Designing a minibinder for a Bifidobacterium plasmid activator

An exposed β-sheet sets a binder a mixed chemical problem: nonpolar side chains must be covered, while any charges and backbone groups taken out of water need new partners. The target here, the plasmid replication, integration and excision activator from Bifidobacterium, presented such a surface of strands and flanking loops to a helical binder of 78 residues.

Target sequence: MVMAMTPVDVQRFGSLSVVAVMPDERDGQQKTDKRSGLPRWRVQALRQPVDGARAQLIYISVPSATPPSFPPMTLIDPVGLVAIDWAMNGSHGLSYMADAVREA

Starting binder: NISVSAADLKEAVKFFVENPEAFLKALFGESSDSVANQKKIVRILKSDPKRLRRFMRALKKRKKYKGLYELLEVLLEQ

Structure prediction before any mutation:
């Protein structure tokens, strides 16, 4: 597996609106952040790019003691957002991680 | 689902067109099943393309629903 982690320029990335929050799971078990021991969550967000490109759904993994909670479609700011570009056996994907998310 | 009649699906779309706030609650419900709800709602909306088009136009006219409009565009294209 090939994996690259790239810091994201949040101001050029576009706006993010929360759609849902769910446990970040592997094999039906919620992941635990190795550094902090906190449970990990996936924040489903609608990304509206600044360049007028079509909106997309993205998933941001964050460690948090409790489920991050926001009213639906609340604008959020990720802290320390990175894109994880991975490739394996001719497949590839893009995922996101942040240290936290907060209301913008 | 094949067991759900076309009339039932059409009535669901009509209800959401007339009740955008009820649609928001159905889509965003406070449950862990949000992704499953998204898939179910997309199937219902696609069952009546003409009503869906009217619904999307109505959402687009209101600033309050701009985010919802764009979210539905993404969900309908998956």
């Amino acid at each position: 597996m090939v994996m690259a982690m790239t810091p994201v320029d949040v101001q050029r990335f576009g706006s993010l609106s929360v759609v849902a929050v769910m446990p970040d799971e592997r094999d039906g078990q919620q992941k635990t952040d190795k550094r902090s021991g906190l449970p990990r969550w996936r924040v489903q967000a609608l990304r509206q790019p600044v360049d007028g490109a079509r909106a997309q759904l993205i998933y941001i993994s964050v460690p948090s003691a409790t489920p991050p909670s926001f009213p639906p479609m609340t604008l959020i700011d990720p802290v320390g957002l990175v894109a994880i570009d991975w490739a394996m056996n001719g497949s590839h994907g893009l995922s996101y991680m942040a240290d936290a998310v907060r209301e913008a | 689902n094949i067991s759900v009649s076309a009339a039932d699906l059409k009535e669901a779309v009509k209800f959401f067109v007339e009740n955008p706030e009820a649609f928001l609650k159905a889509l965003f419900g406070e449950s862990s099943d949000s992704v499953a709800n998204q898939k179910k709602i997309v199937r219902i909306l696609k069952s009546d393309p003409k009503r869906l088009r009217r619904f999307m136009r109505a959402l687009k006219k209101r600033k309050k629903y701009k985010g919802l409009y764009e979210l539905l565009e993404v969900l309908l294209e998956q």

All structures and outcomes were computed, and none was checked by experiment. In the starting model, binder Phe28 in helix 2 lay against target Val19, Pro72 and Met73. In helix 3, Val35 met target Met22 and Gln38 hydrogen-bonded to target Gln44. Helix 5 set Glu70 against target Gln48 and Ala55, Leu71 against target Val19 and Leu46, Val74 against target Ala55 and Leu57, and Glu77 opposite target Arg54. Each round applied script-chosen edits to the incumbent, the best binder so far.

1. Within the binder, p.Ser34Asp, p.Leu71Thr and p.Glu77Ala together greatly decreased predicted affinity. Leu71 in helix 5 had covered target Val19 and Leu46, Glu77 had formed a salt bridge with target Arg54, and Ser34 in helix 3 had only grazed target Ala20. The variant could not be placed reliably on the target. A smaller, more polar threonine and a missing charge partner were both plausible causes, but they could not be separated.

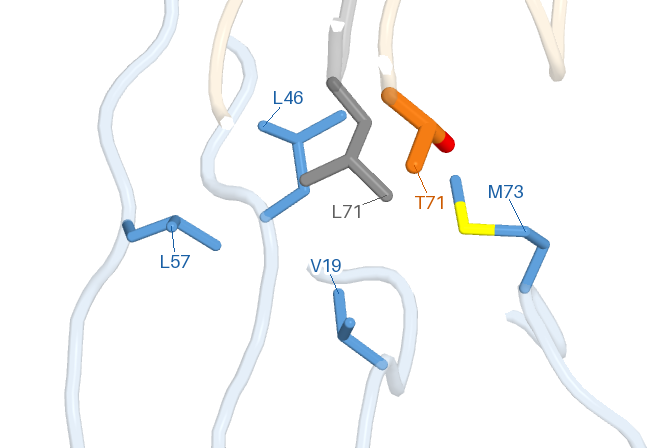
The p.Leu71Thr edit laid onto the earlier pose, with the old side chain gray, the new one orange and target Val19, Leu46, Leu57 and Met73 blue. The close-ups each come from a single predicted structure, whose polar contacts are dashed; the text follows the consensus of the predictions, so the two can differ.

2. With p.Leu24Pro, p.Gln38Leu and p.Glu77Ser, affinity was expected to fall steeply. No dependable binding mode emerged. Leu24 had made no lasting target contact, but proline lacks a backbone NH and may have disrupted helix 2. Leucine could not reproduce the hydrogen bond from Gln38 to target Gln44, nor serine the salt bridge from Glu77 to target Arg54.

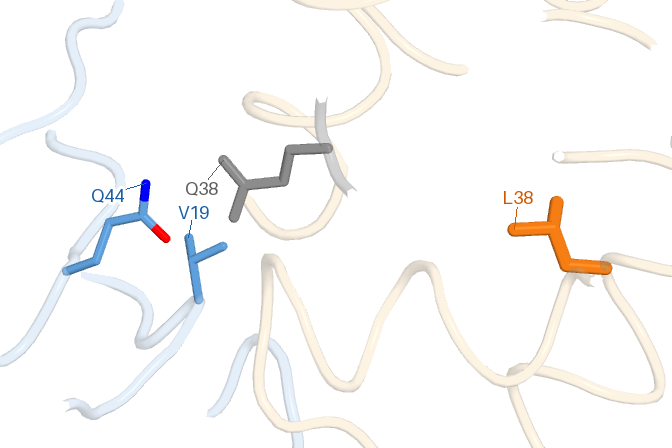
The p.Gln38Leu edit laid onto the earlier pose, near target Val19 and Gln44.

3. In the variant carrying p.Glu70His and p.Leu71Asn, predicted recognition of the target was far poorer. In helix 5, Glu70 had hydrogen-bonded to target Gln48 and rested against target Ala55, while Leu71 had covered target Val19 and Leu46. The new complex was too uncertain to read. As in round 1, a polar replacement for Leu71 accompanied the loss, which suggested that this patch preferred a hydrocarbon partner.

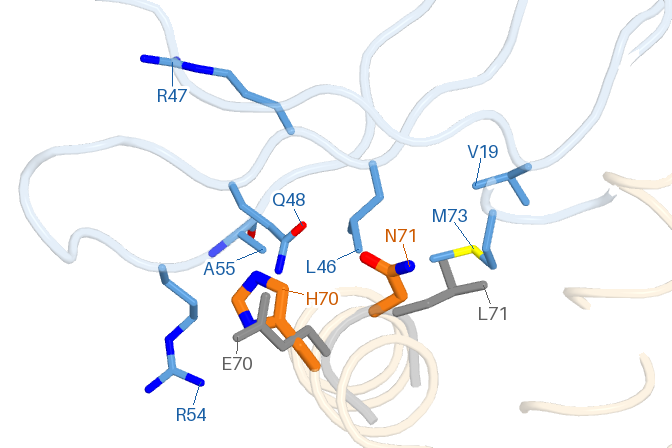
The p.Glu70His and p.Leu71Asn edits laid onto the earlier pose, near target Val19, Leu46, Gln48 and Ala55.

4. Against the target, p.Phe28Thr, p.Val35Glu and p.Leu68Tyr made for a better predicted binder, which became the incumbent. Thr28 kept target Val19 and Pro72 but released target Met73, now covered by Tyr68 from helix 5. Glu35 still lay along target Met22 and also reached target Tyr59, hydrogen-bonding to it. The binder shifted: its Leu71 left target Leu46, and its Gly29 gained a backbone hydrogen bond with target Val19. Glutamate's combination of methylene groups and a polar tip probably suited its mixed surroundings, although no edit was isolated.

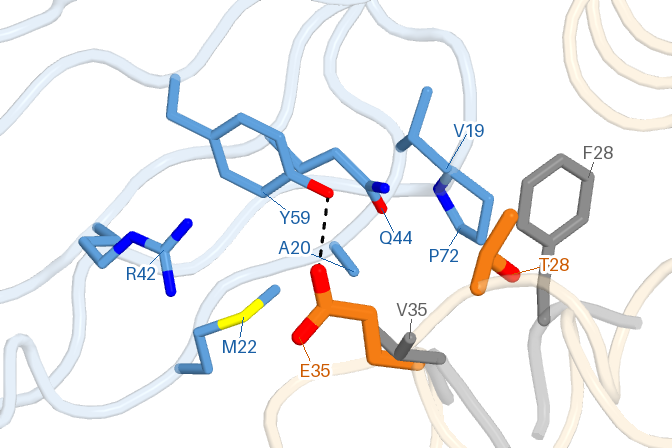
The p.Phe28Thr and p.Val35Glu edits, with target Val19, Met22, Arg42, Tyr59 and Pro72.

5. The p.Ser32Ala and p.Gly67Leu edits sharply lowered the binder's computed affinity. Ser32, in the loop between helices 2 and 3, had only brushed target Met22, and Gly67 in helix 5 had sat just within reach of target Leu46 and Met73. The variant found no convincing placement. Leucine may have been too bulky where glycine had let the helix approach closely.

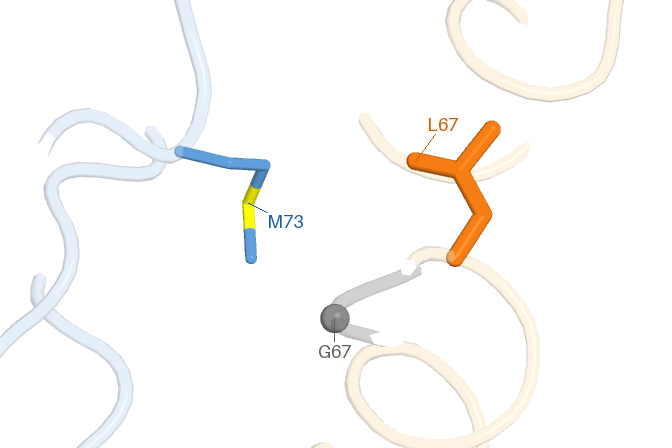
The p.Gly67Leu edit laid onto the earlier pose, beside target Met73.

6. With p.Gly29Lys, p.Ser31Gly and p.Ser32Ala, affinity was expected to increase, and all three loop edits were carried forward. Lys29 lost glycine's backbone hydrogen bonds to target Val19 and Val21, but Gly31 preserved serine's backbone bond to target Val21. Ala32 settled against target Pro23, and binder Glu35 gained a salt bridge with target Arg42. Glycine's conformational freedom may have helped the loop reseat. Since alanine was tolerated here, p.Gly67Leu became the likelier culprit in round 5.

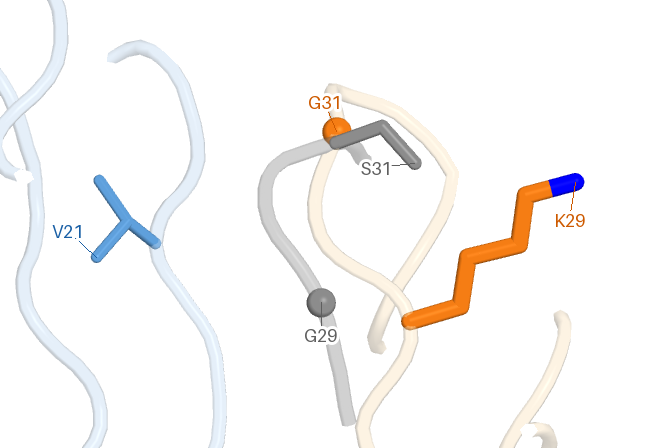
The p.Ser31Gly and p.Gly29Lys edits, with target Val21.

7. In the variant with p.Thr28Trp, p.Val74Leu and p.Glu77Met, modelled recognition was poorer. Each new side chain touched more of the target: Trp28 added target Met73, Leu74 added target Gln56, and Met77 lay along target Arg54, which Glu77 by then scarcely reached. However, binder Glu35 lost its salt bridge with target Arg42, and binder Leu75 came away from target Leu57. The added bulk may have bought local contact at the expense of overall fit.

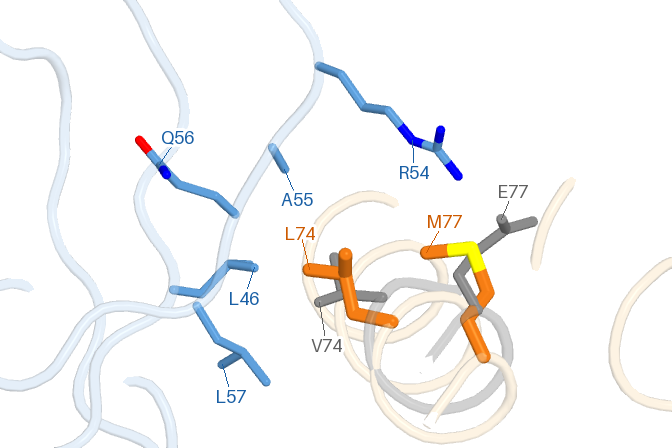
The p.Val74Leu and p.Glu77Met edits, with target Leu46, Arg54, Ala55, Gln56 and Leu57.

8. Together, p.Thr28Leu, p.Glu35Ile and p.Val74Asn made for a far worse predicted binder. No trustworthy complex formed, so only the old contacts offered clues. Isoleucine could replace neither Glu35's salt bridge with target Arg42 nor its hydrogen bond to target Tyr59. Leucine enlarged the side chain facing target Val19 and Pro72, and asparagine put an amide where valine had met target Ala55 and Leu57.

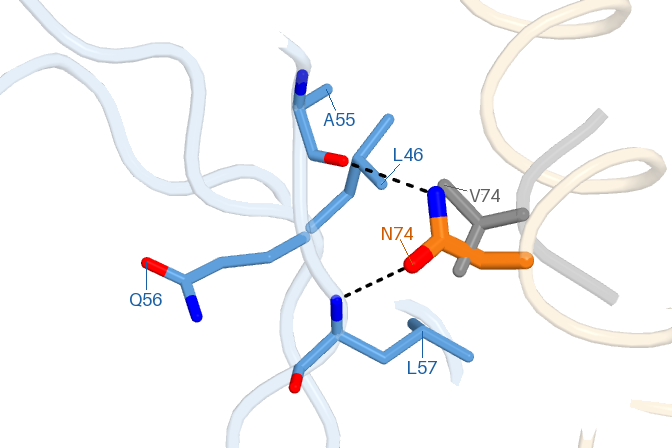
The p.Val74Asn edit of round 8, with target Leu46, Ala55, Gln56 and Leu57.

9. Within the binder, p.Val74Asn alone decreased predicted affinity. Asn74 hydrogen-bonded to the backbone of target Ala55 and Leu57, the residues valine had rested on, and binder Glu73 gained a salt bridge with target Arg54. These gains apparently did not repay the cost of stripping water from an amide and giving up a nonpolar side chain. The milder loss implied that the other edits had contributed in round 8.

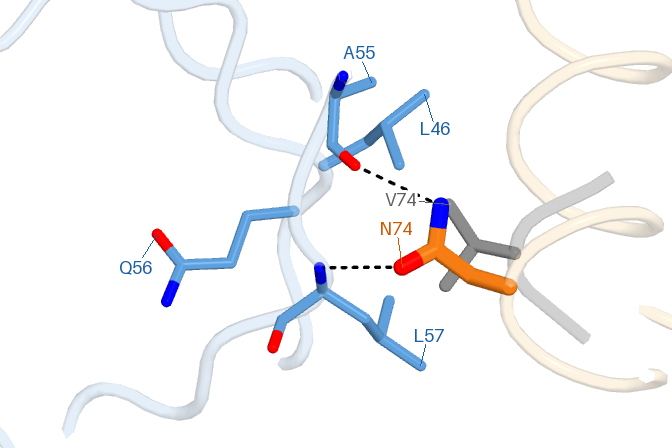
The p.Val74Asn edit of round 9, with target Leu46, Ala55, Gln56 and Leu57.

10. With p.Thr28Ser, p.Glu30Leu and p.Glu35Ala, affinity was expected to drop a long way. Ser28 kept target Pro72 but lost target Val19, Leu30 in the loop found no stable partner, and Ala35 gave up target Met22, Arg42 and Tyr59. Binder Gly31, Ala32 and Leu71 also lost contacts, although Glu70 gained one with target Gln48. Shortening the side chains on both sides of the loop probably loosened that whole region.

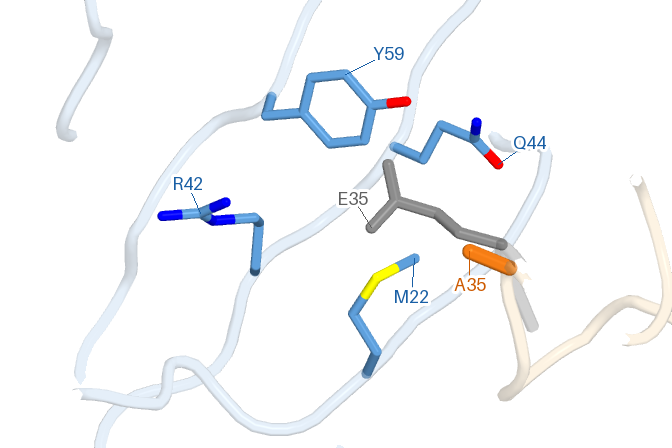
The p.Glu35Ala edit, with target Met22, Arg42, Gln44 and Tyr59.

11. In the p.Ser34Ala variant, predicted recognition was better, and it became the incumbent. Serine in helix 3 had skimmed target Ala20, Val21 and Met22, and alanine made similarly faint contact with target Ala20 and Met22. The contacts did not explain the gain. Alanine's stronger preference for helices may have steadied the segment carrying binder Glu35.

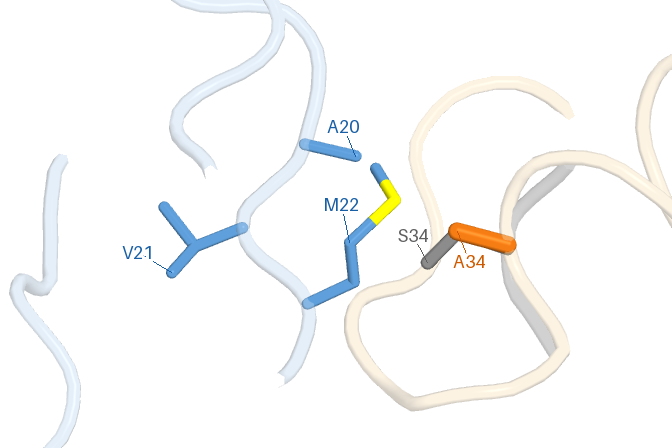
The p.Ser34Ala edit, with target Ala20, Val21 and Met22.

12. Against the target, p.Gly31Ile made for a worse binder in the prediction. Glycine's backbone hydrogen bond with target Val21 disappeared, and isoleucine only grazed target Val19 and Ala20. Binder Thr28 came off target Val19 and Pro72, and Glu30 stopped resting on target Val21, though binder Glu70 picked up target Ala55. A bulky, β-branched residue probably resisted the loop shape that both serine and glycine had allowed.

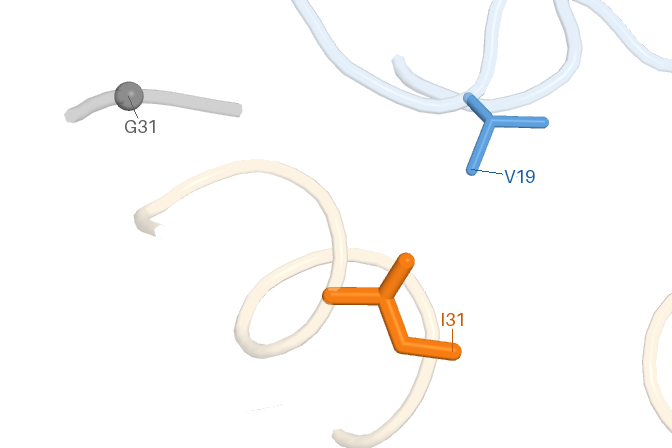
The p.Gly31Ile edit near target Val19, with the old binder laid onto the new pose.

13. The p.Glu30Asn edit increased the binder's computed affinity and was kept. In the incumbent's loop, Glu30 had lain against target Ala20 and Val21 and hydrogen-bonded to the backbone of the latter. Asn30 retained both interactions with target Val21 and added nothing new. A shorter, neutral amide may have made the same bond at a lower desolvation cost than a carboxylate.

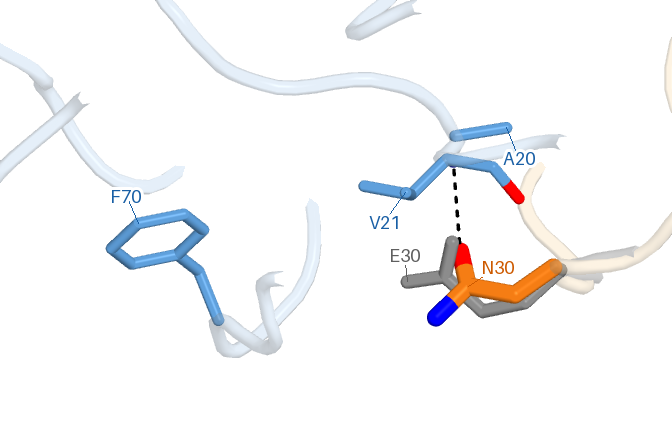
The p.Glu30Asn edit, with target Ala20, Val21 and Phe70.

14. With p.Ala32Tyr and p.Glu35Lys, affinity was expected to decrease. Tyr32 traded target Pro23 for target Glu25. Lys35 still stretched across target Met22 and Tyr59, but it lost the hydrogen bond and brought a positive charge close to target Arg42. Repulsion in place of a salt bridge was the likeliest explanation, though the tyrosine may have shared the blame.

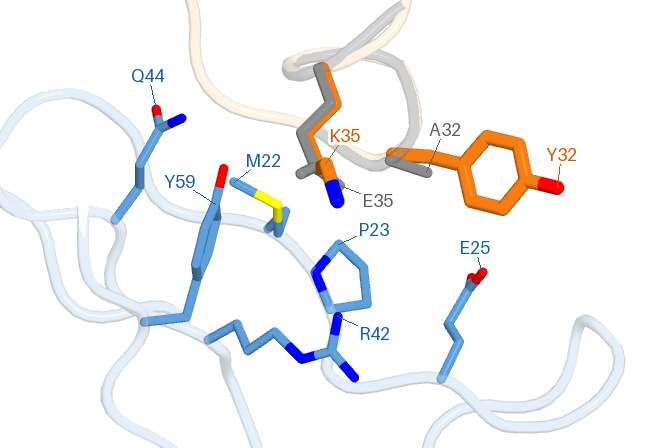
The p.Glu35Lys and p.Ala32Tyr edits, with target Met22, Pro23, Glu25, Arg42 and Tyr59.

15. In the variant with p.Phe23Leu and p.Glu77Asp, modelled recognition was better, and both edits were retained. Position 23 in helix 2 had no persistent target contact before or after. The shorter Asp77 hardly reached target Arg54, with which Glu77 had again been forming a salt bridge, and binder Tyr68 left target Met73. These losses could not account for the improvement, which may have arisen from packing within the binder.

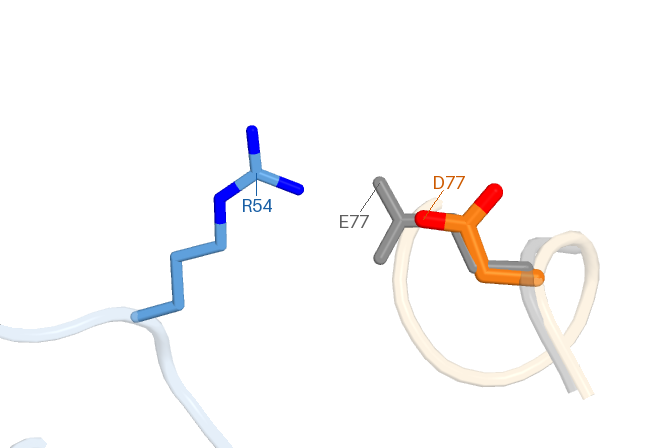
The p.Glu77Asp edit, with target Arg54.

16. Together, p.Leu71Tyr and p.Gln78Arg made for a worse predicted binder. Tyr71 kept leucine's contact with target Val19 and added target Leu46 and Leu57. At the C-terminus, Arg78 hydrogen-bonded to target Tyr59, whereas glutamine had merely brushed target Leu57. Binder Leu24 also reached target Met73. The added contacts did not explain the decline, though burying a hydroxyl or immobilizing a flexible arginine could have been costly.

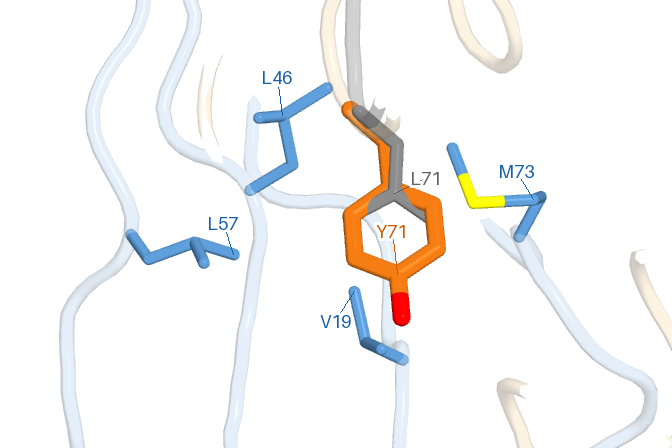
The p.Leu71Tyr edit, with target Val19, Leu46, Leu57 and Met73.

The best design overall came from round 15, with a confidently modelled interface and far better predicted binding than the start. It carried p.Phe23Leu, p.Phe28Thr, p.Gly29Lys, p.Glu30Asn, p.Ser31Gly, p.Ser32Ala, p.Ser34Ala, p.Val35Glu, p.Leu68Tyr and p.Glu77Asp.

Final binder: NISVSAADLKEAVKFFVENPEALLKALTKNGADAEANQKKIVRILKSDPKRLRRFMRALKKRKKYKGYYELLEVLLDQ

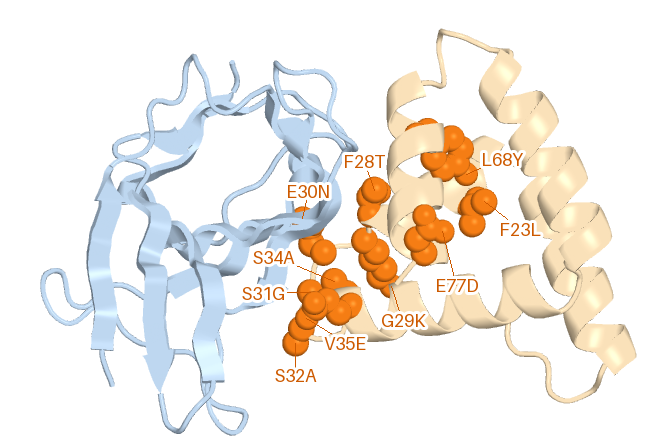
The final complex, with the target pale blue, the binder pale orange and side chains that differ from the start as orange spheres.

For this target, the predictions favored a binder loop that hydrogen-bonded to the backbone of target Val21, using a neutral asparagine at position 30 and a compact glycine at 31, with alanine nearby at 34. Single edits supported each of these choices. Combined edits pointed, less directly, to alanine at 32 against target Pro23, threonine at 28 against target Val19 and Pro72, and glutamate at 35, spanning target Met22 and pairing with target Arg42 and Tyr59.

On helix 5, the predictions favored moderately sized aliphatic side chains: Leu71 on target Val19, and Val74 and Leu75 around target Leu57. Binder Gln38 and Glu70 supplied hydrogen bonds to target Gln44 and Gln48, respectively, whereas a salt bridge to target Arg54 appeared dispensable. The models argued against polar replacements at binder positions 71 and 74, bulk at 31 and probably 67, proline within helix 2, and removing or reversing the charge at 35. They also gave no support to enlarging side chains simply to touch more of the target.